# A nanobody against a helix-turn-helix regulator

The target is a helix-turn-helix transcriptional regulator from Comamonadaceae, possibly one domain of a larger protein.

Target sequence: MKDVSEQQLAKAVGAAISKARVQCGLTQDQAAEALEIGPEAISRMERGVVVPSLARLVEFAELFKCPVETFFNKATGLTDDNANAIAQHLNKLSRADRQFVLELVEKTCEHLARK

Starting nanobody: QVKLQESGGGLVQPGESLTLSCAVSVRNFIGYDLGWYRQAPGKQREMVASINGPGSTIYLDSVKGRFTVSRDNTKNTVKLQMNSLKPEDTAIYYCNAARVRFFEKTDYWGQGTQVTVSS

Modelled complex:
């Protein structure tokens, strides 16, 4: 609670945790039971009063079936369903093929941005 | 110690129904994905149905509409309602409980219960 920027980060992360929990269909009480913590602890982290530890963030991600980076997307300026969809396609490819697709995306974006 | 105990298997005629039940002795049951798998002789084991903590389900295409998986988080049980059974449903059915913690998947299996649909 010492720095406004840290408070804003805690609130952004907490909101992402809350959104992921609701999307997977768990109540705060159910998430608390699964992680063996108090429901007030879940509530405080979701409201941004407490910043979760790294281990806690991993536990949330595993419980909610989402990537741990999801909790940071709003805070980092990373967006959106399109970026995730592209990542899913790339994850199916070999390293060499992934690199080819990245070059194609770059060239296409450069071309389209000129117009 | 974690134990999974299936019950409800048996011999039935085509078109009949069975309910399989599995009692799952784990702490924090809500945190586990539960599932039913089956293995026919000479075939690989395949997932039949799964249900996560909140109740979201996934089914094998060939059983959709005939089978229903459910969980009771107060009794720590998972059930498989099997309607309109066919001879191709004959297999040993296994209960599974799985969870990932810190990047490690842990799963537990029951001993299986035989379901036989006469031809």

The site on the target combines acidic side chains (E33, E36, E59, E62), nonpolar ones (C24, L26, A34, L35, A55, V58, L63, F64) and the basic R56 and K65. Most lie in helices, while L26, E36 and K65 lie in loops. The nanobody approaches with all three of its binding loops, CDR1, CDR2 and CDR3.

All structures and outcomes here are computed, with no affinity measurement behind them. Numbering is sequential along each chain and follows no antibody scheme. Every substitution is in the nanobody, and each variant is compared with the template, the best design up to that point.

## R101->Y

R101->Y, in CDR3, is predicted to destabilize the complex. The arginine forms a salt bridge with target E59, whereas the tyrosine variant has no reliably modelled binding mode. Losing a positive charge beside an acidic helix is the likely cause, and the template keeps arginine.

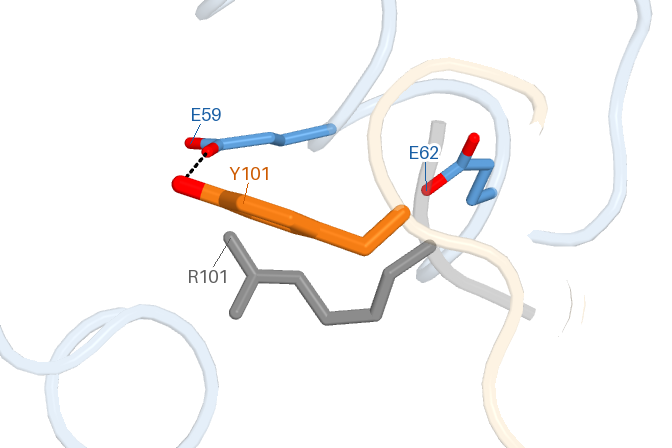
R101->Y beside target E59 and E62, with the old side chain gray, the new one orange and target residues blue. The close-ups each come from a single predicted structure, whose polar contacts are dashed; the text counts only contacts that most of the models share.

## D107->E

Lengthening an acidic CDR3 side chain by one methylene, D107->E, is predicted to be advantageous. Neither residue makes lasting contact with the target, so the interface does not explain the gain. E107 enters the template.

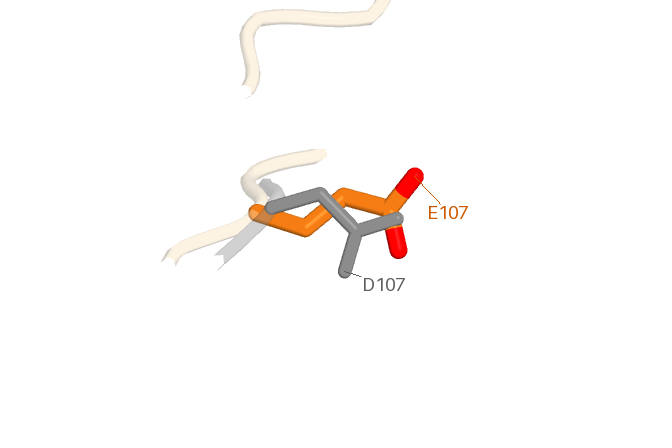
D107->E, with no target residue near enough to show.

## F102->Y

F102->Y is predicted to be tolerated, with no net gain. This CDR3 phenylalanine rests against target A55, V58 and E59, and its backbone hydrogen-bonds to target E62. Tyrosine adds a hydrogen bond to E59 but gives up V58, changes that may cancel. Phenylalanine stays.

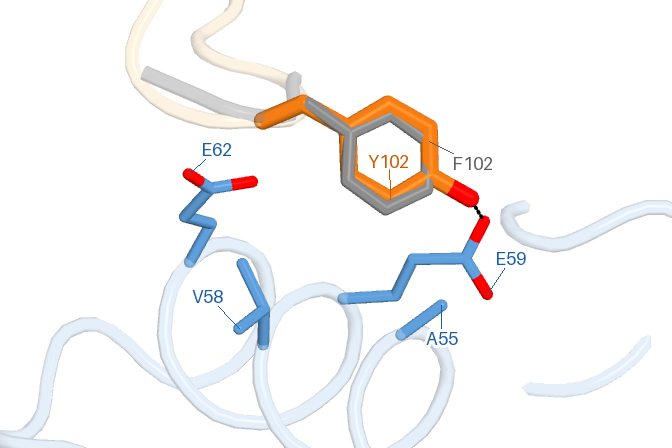
F102->Y with target A55, V58, E59 and E62.

## F102->D and F103->S

Together, F102->D and F103->S are predicted to be severely damaging, and both are discarded. In the template, both rings touch target V58 and both backbones bond to target E62; the variant cannot be placed with confidence. It removes two nonpolar side chains and brings a negative charge toward target E59 and E62. Either effect could hurt, and the two substitutions cannot be judged separately.

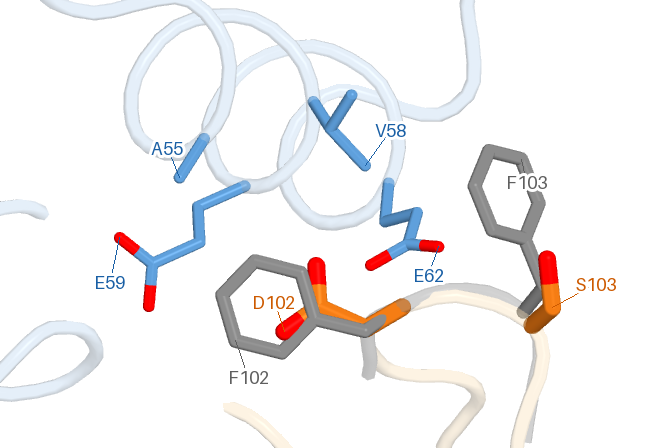
F102->D and F103->S laid onto the template's pose, with target A55, V58, E59 and E62.

## F102->L

F102->L is predicted to stabilize the complex. Leucine preserves the contacts with target A55, V58 and E59 and the backbone bond to target E62, so an aromatic ring appears unnecessary. Next door, nanobody R101 gains a salt bridge to target E36 and now touches target L35, hydrogen-bonding to its backbone, while nanobody N28 loses contact with target A34. The smaller side chain may let CDR3 settle more favorably. L102 is carried forward.

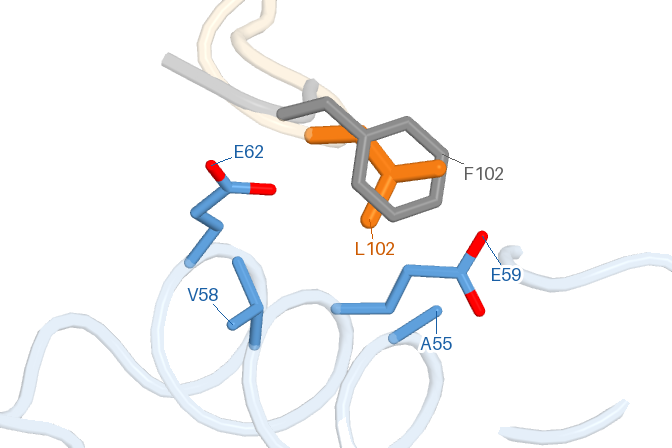
F102->L with target A55, V58, E59 and E62.

## A98->N

The CDR3 substitution A98->N is predicted to be neutral. Neither alanine nor the larger, polar asparagine engages the target consistently, and A98 remains.

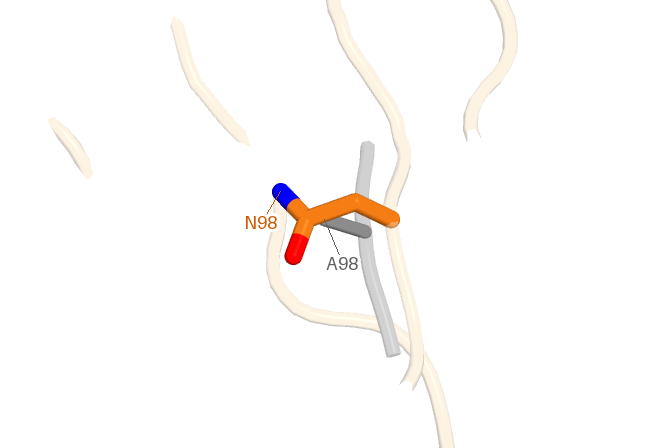
A98->N, with no target residue within drawing distance.

## D33->N

In CDR1, D33->N is predicted to destabilize the complex strongly. The aspartate makes a salt bridge with target K65, and with asparagine no dependable arrangement of the complex emerges. Because the two side chains are nearly the same size and shape, the result points to the negative charge itself. D33 is retained.

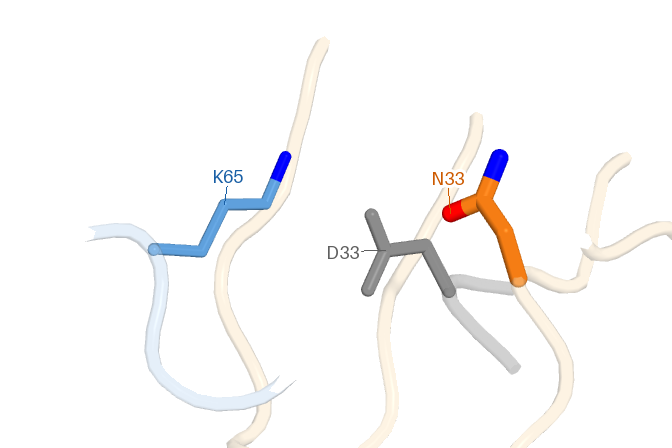
D33->N facing target K65.

## G53->W

G53->W, in CDR2, is predicted to be damaging. Glycine only grazes target L26, whereas tryptophan lies against target C24, L26, L63 and F64 and hydrogen-bonds to the L63 backbone. However, nanobody I30 loses target Q30 and E33, and nanobody P54 loses target G25. The bulky indole seems to win its contacts by displacing its neighbors, and it is not adopted.

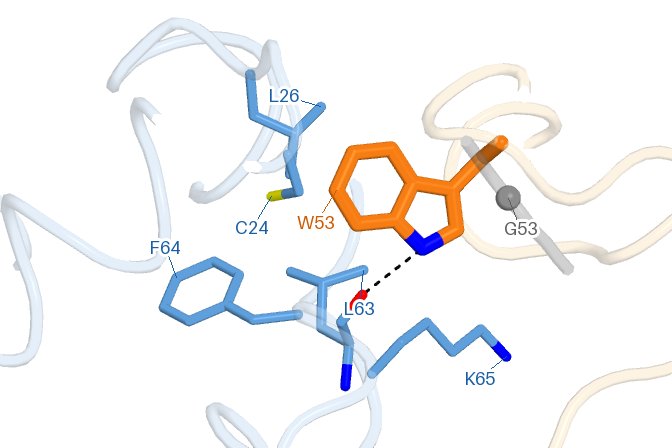
G53->W among target C24, L26, L63, F64 and K65.

## V100->I

V100->I is predicted to be tolerated without benefit. Both branched side chains lie against target E62 from CDR3, and a carboxylate offers little to an extra nonpolar carbon. Nanobody N28 regains its contact with target A34, but the template is unchanged.

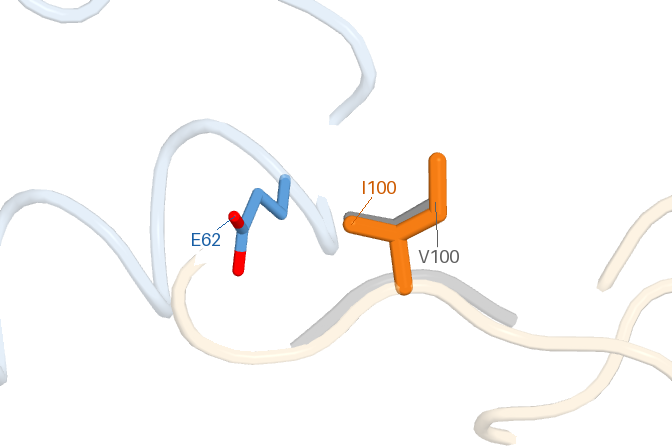
V100->I next to target E62.

## G31->L

For G31->L, in CDR1, the prediction is strong destabilization. The glycine sits just at the edge of contact with target A34 and L63, and the leucine variant yields no trustworthy complex. There may be no room for a large side chain, or the loop may need a backbone shape that favors glycine. G31 stays.

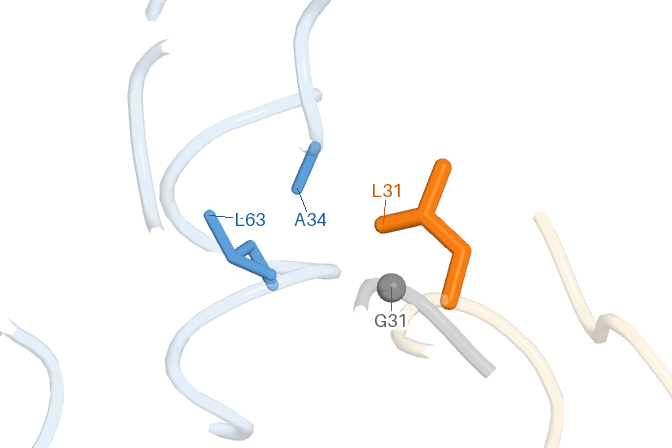
G31->L near target A34 and L63.

## I30->L

I30->L is predicted to be highly damaging, although it only exchanges isomers. This CDR1 isoleucine touches target L26, Q30, E33 and A34, of which leucine keeps only Q30. Nanobody P54 also loses target G25, and nanobody R101 loses its hold on target L35. The position of the branch apparently matters to the seating of all three loops, so isoleucine is kept.

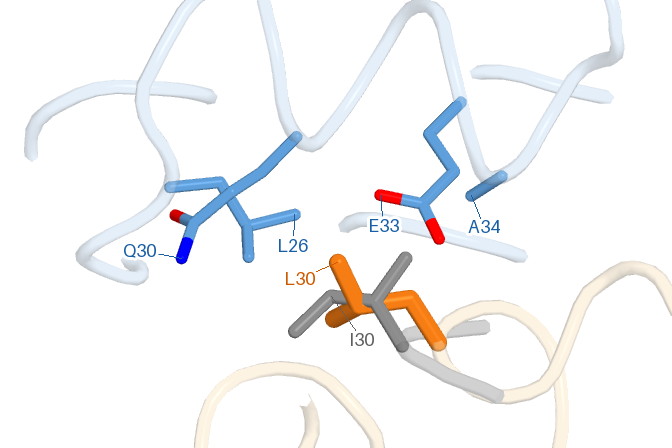
I30->L with target L26, Q30, E33 and A34.

## R27->K

R27->K is predicted to leave stability about the same. Lysine reproduces the salt bridge from CDR1 to target E36, suggesting that either positive side chain serves. The template retains arginine.

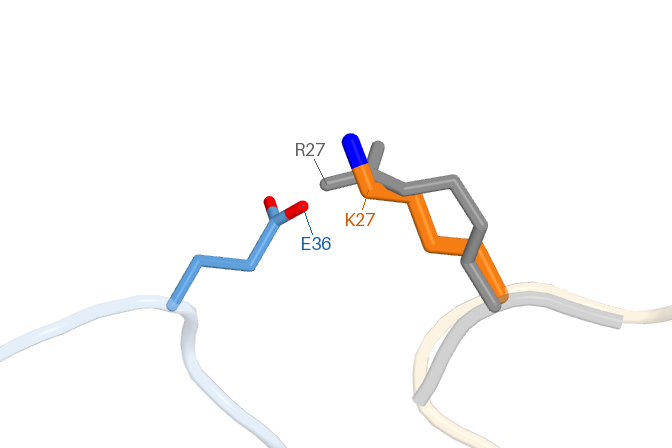
R27->K facing target E36.

## P54->Y

The CDR2 substitution P54->Y is predicted to destabilize the complex severely. Proline fits against target C24, G25 and L26, while the tyrosine variant has no well-defined placement. A large ring may crowd this surface, and the loop also loses proline's backbone restraint. P54 remains.

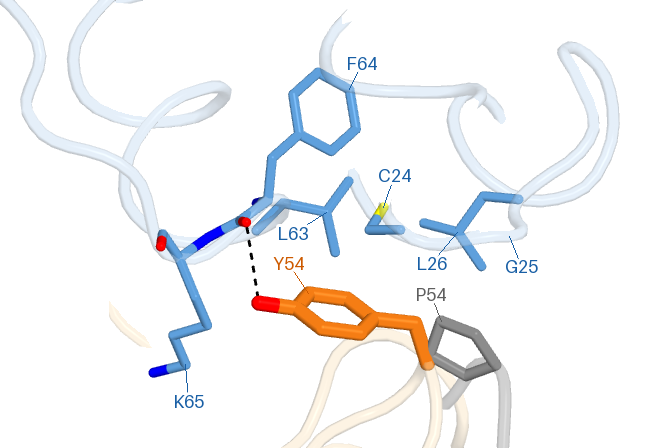
P54->Y with target C24, G25, L26, L63, F64 and K65.

## N28->A and G53->V

The pair N28->A and G53->V is predicted to be advantageous. In CDR1, alanine gives up asparagine's hydrogen bond to target E36 but still touches that residue and also meets target A34. In CDR2, valine reaches target L26 and L63, where glycine only brushed L26, and nanobody P54 trades target G25 and L26 for K65. Valine plausibly fills nonpolar space without the disruption seen with tryptophan, though neither substitution can be credited alone. Both join the template.

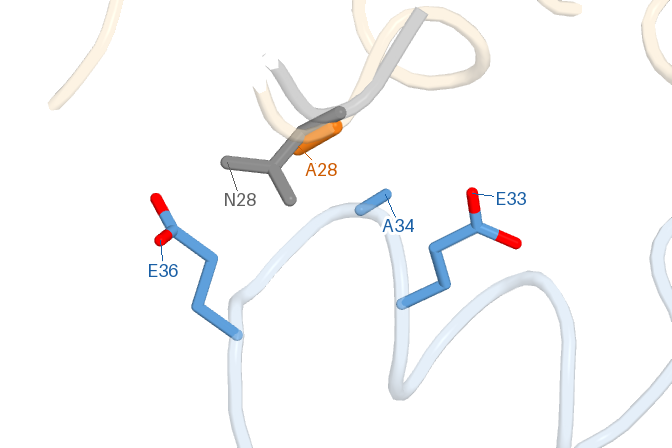
N28->A with target E33, A34 and E36.

## V100->I on the updated template

In this new setting, V100->I is again predicted to be tolerated. Valine now only skims target E62, and isoleucine restores a fuller contact. That brings no appreciable gain, so valine stays.

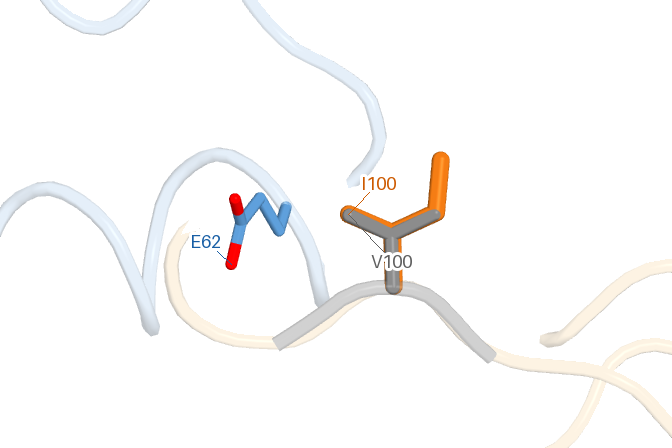
V100->I beside target E62.

## A98->N and V100->I

Combining A98->N with V100->I is predicted to be neutral, as each was alone. Position 98 still has no lasting partner on the target, and isoleucine again leans more fully than valine on target E62. Neither is carried forward.

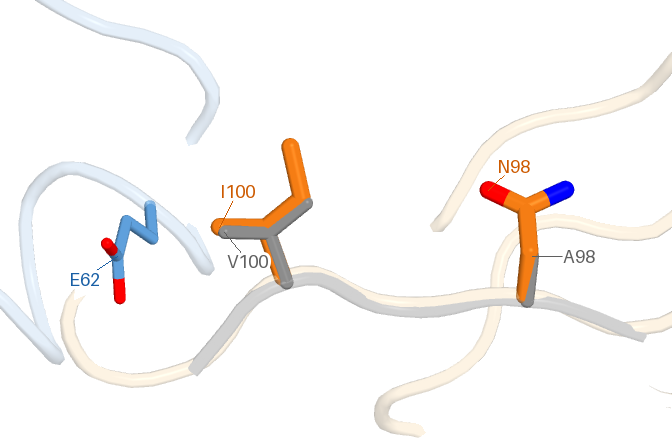
V100->I and A98->N, with target E62.

## I58->K

I58->K, in CDR2, is predicted to be tolerated. Neither side chain engages the target, so the added charge finds no partner there. Nanobody I30 loses contact with target L26 at no evident cost, and the template keeps I58.

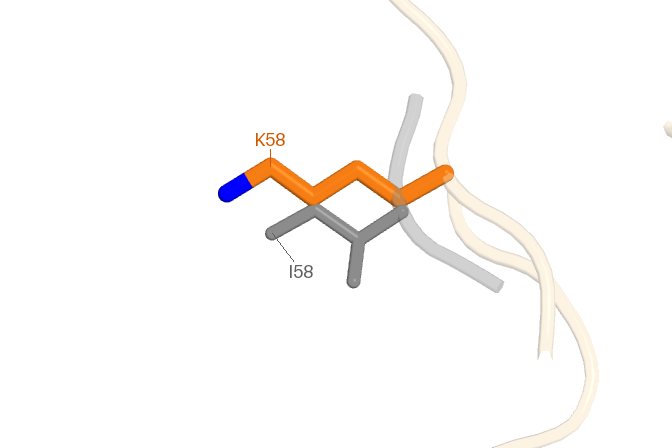
I58->K, with no target residue close enough to appear.

## G31->F and P54->F

Introducing G31->F and P54->F together is predicted to be severely damaging. In the template, glycine lightly touches target A34 and L63, and proline meets target C24 and K65; with two phenylalanines, no convincing complex is obtained. Their shares of the loss are unknown, but the result agrees with the earlier bulky replacements at each position. Both are dropped.

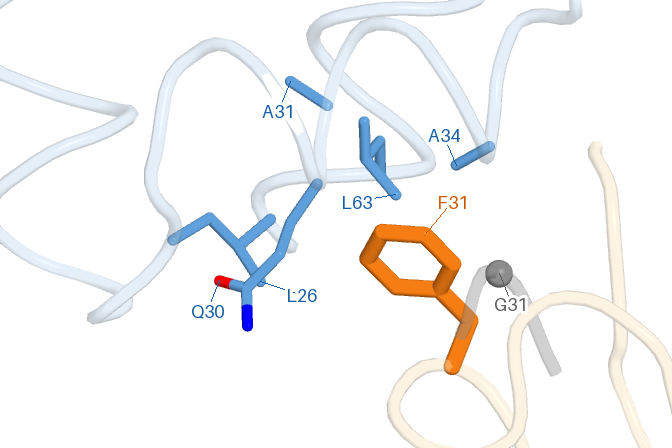
G31->F with target L26, Q30, A31, A34 and L63.

## G31->R

G31->R is predicted to destabilize the complex greatly. Where glycine made only faint contact, arginine rests against target A34 and forms a salt bridge with target E36. Meanwhile, nanobody R99 loses its hydrogen bond to the target A34 backbone, and nanobody R101 loses its bond and contact with target L35. As with leucine and phenylalanine, a large side chain seems to fit poorly here, even when it finds a complementary charge. Glycine is retained.

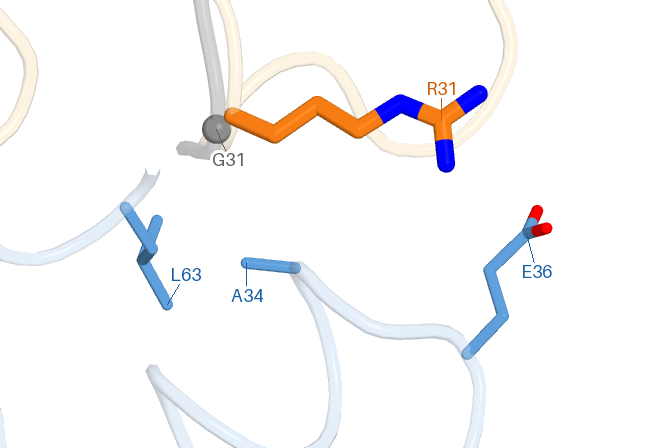
G31->R with target A34, E36 and L63.

## The resulting design

The best design carries N28->A, G53->V, F102->L and D107->E. It is predicted to be far more favorable than the starting nanobody, and its interface is modelled with confidence.

Final nanobody: QVKLQESGGGLVQPGESLTLSCAVSVRAFIGYDLGWYRQAPGKQREMVASINVPGSTIYLDSVKGRFTVSRDNTKNTVKLQMNSLKPEDTAIYYCNAARVRLFEKTEYWGQGTQVTVSS

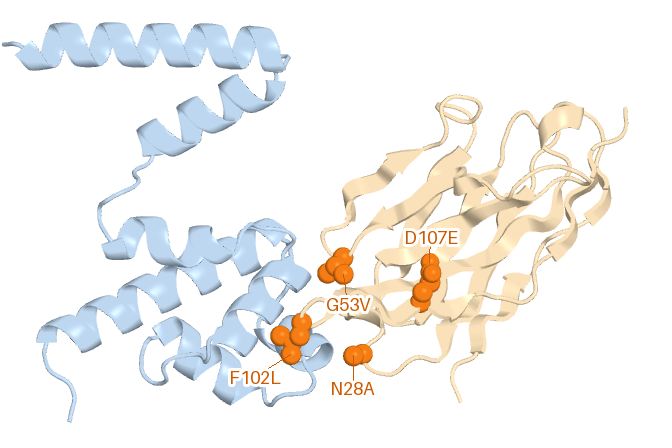
The final complex, with the target pale blue, the nanobody pale orange and side chains that differ from the start as orange spheres.

## What this target wants from a binder

The predictions favor matched charges. The nanobody needs a negative side chain at 33 for target K65, and arginine at 101 pairs with target E36 and E59 despite lying near target R56. Either arginine or lysine at 27 serves target E36. Nanobody R99 and R101 also bond to the backbone of target A34 and L35, respectively.

Nonpolar contacts are favored when their shape fits: isoleucine at 30 against target L26, Q30, E33 and A34, and leucine at 102 with phenylalanine at 103 along the helix bearing target V58, both with backbone bonds to E62. Valine at 53, against target L26 and L63, is favored in combination with alanine at 28. Glutamate at 107 is preferred for reasons the contacts do not reveal, while positions 58, 98 and 100 are indifferent to the substitutions tried.

The predictions argue against removing the charge at 33 or 101, moving the branch at 30, making 102 and 103 polar together, or putting bulky side chains in place of G31, V53 or P54. On this surface, a new contact appears to help only if the surrounding interface can accommodate it.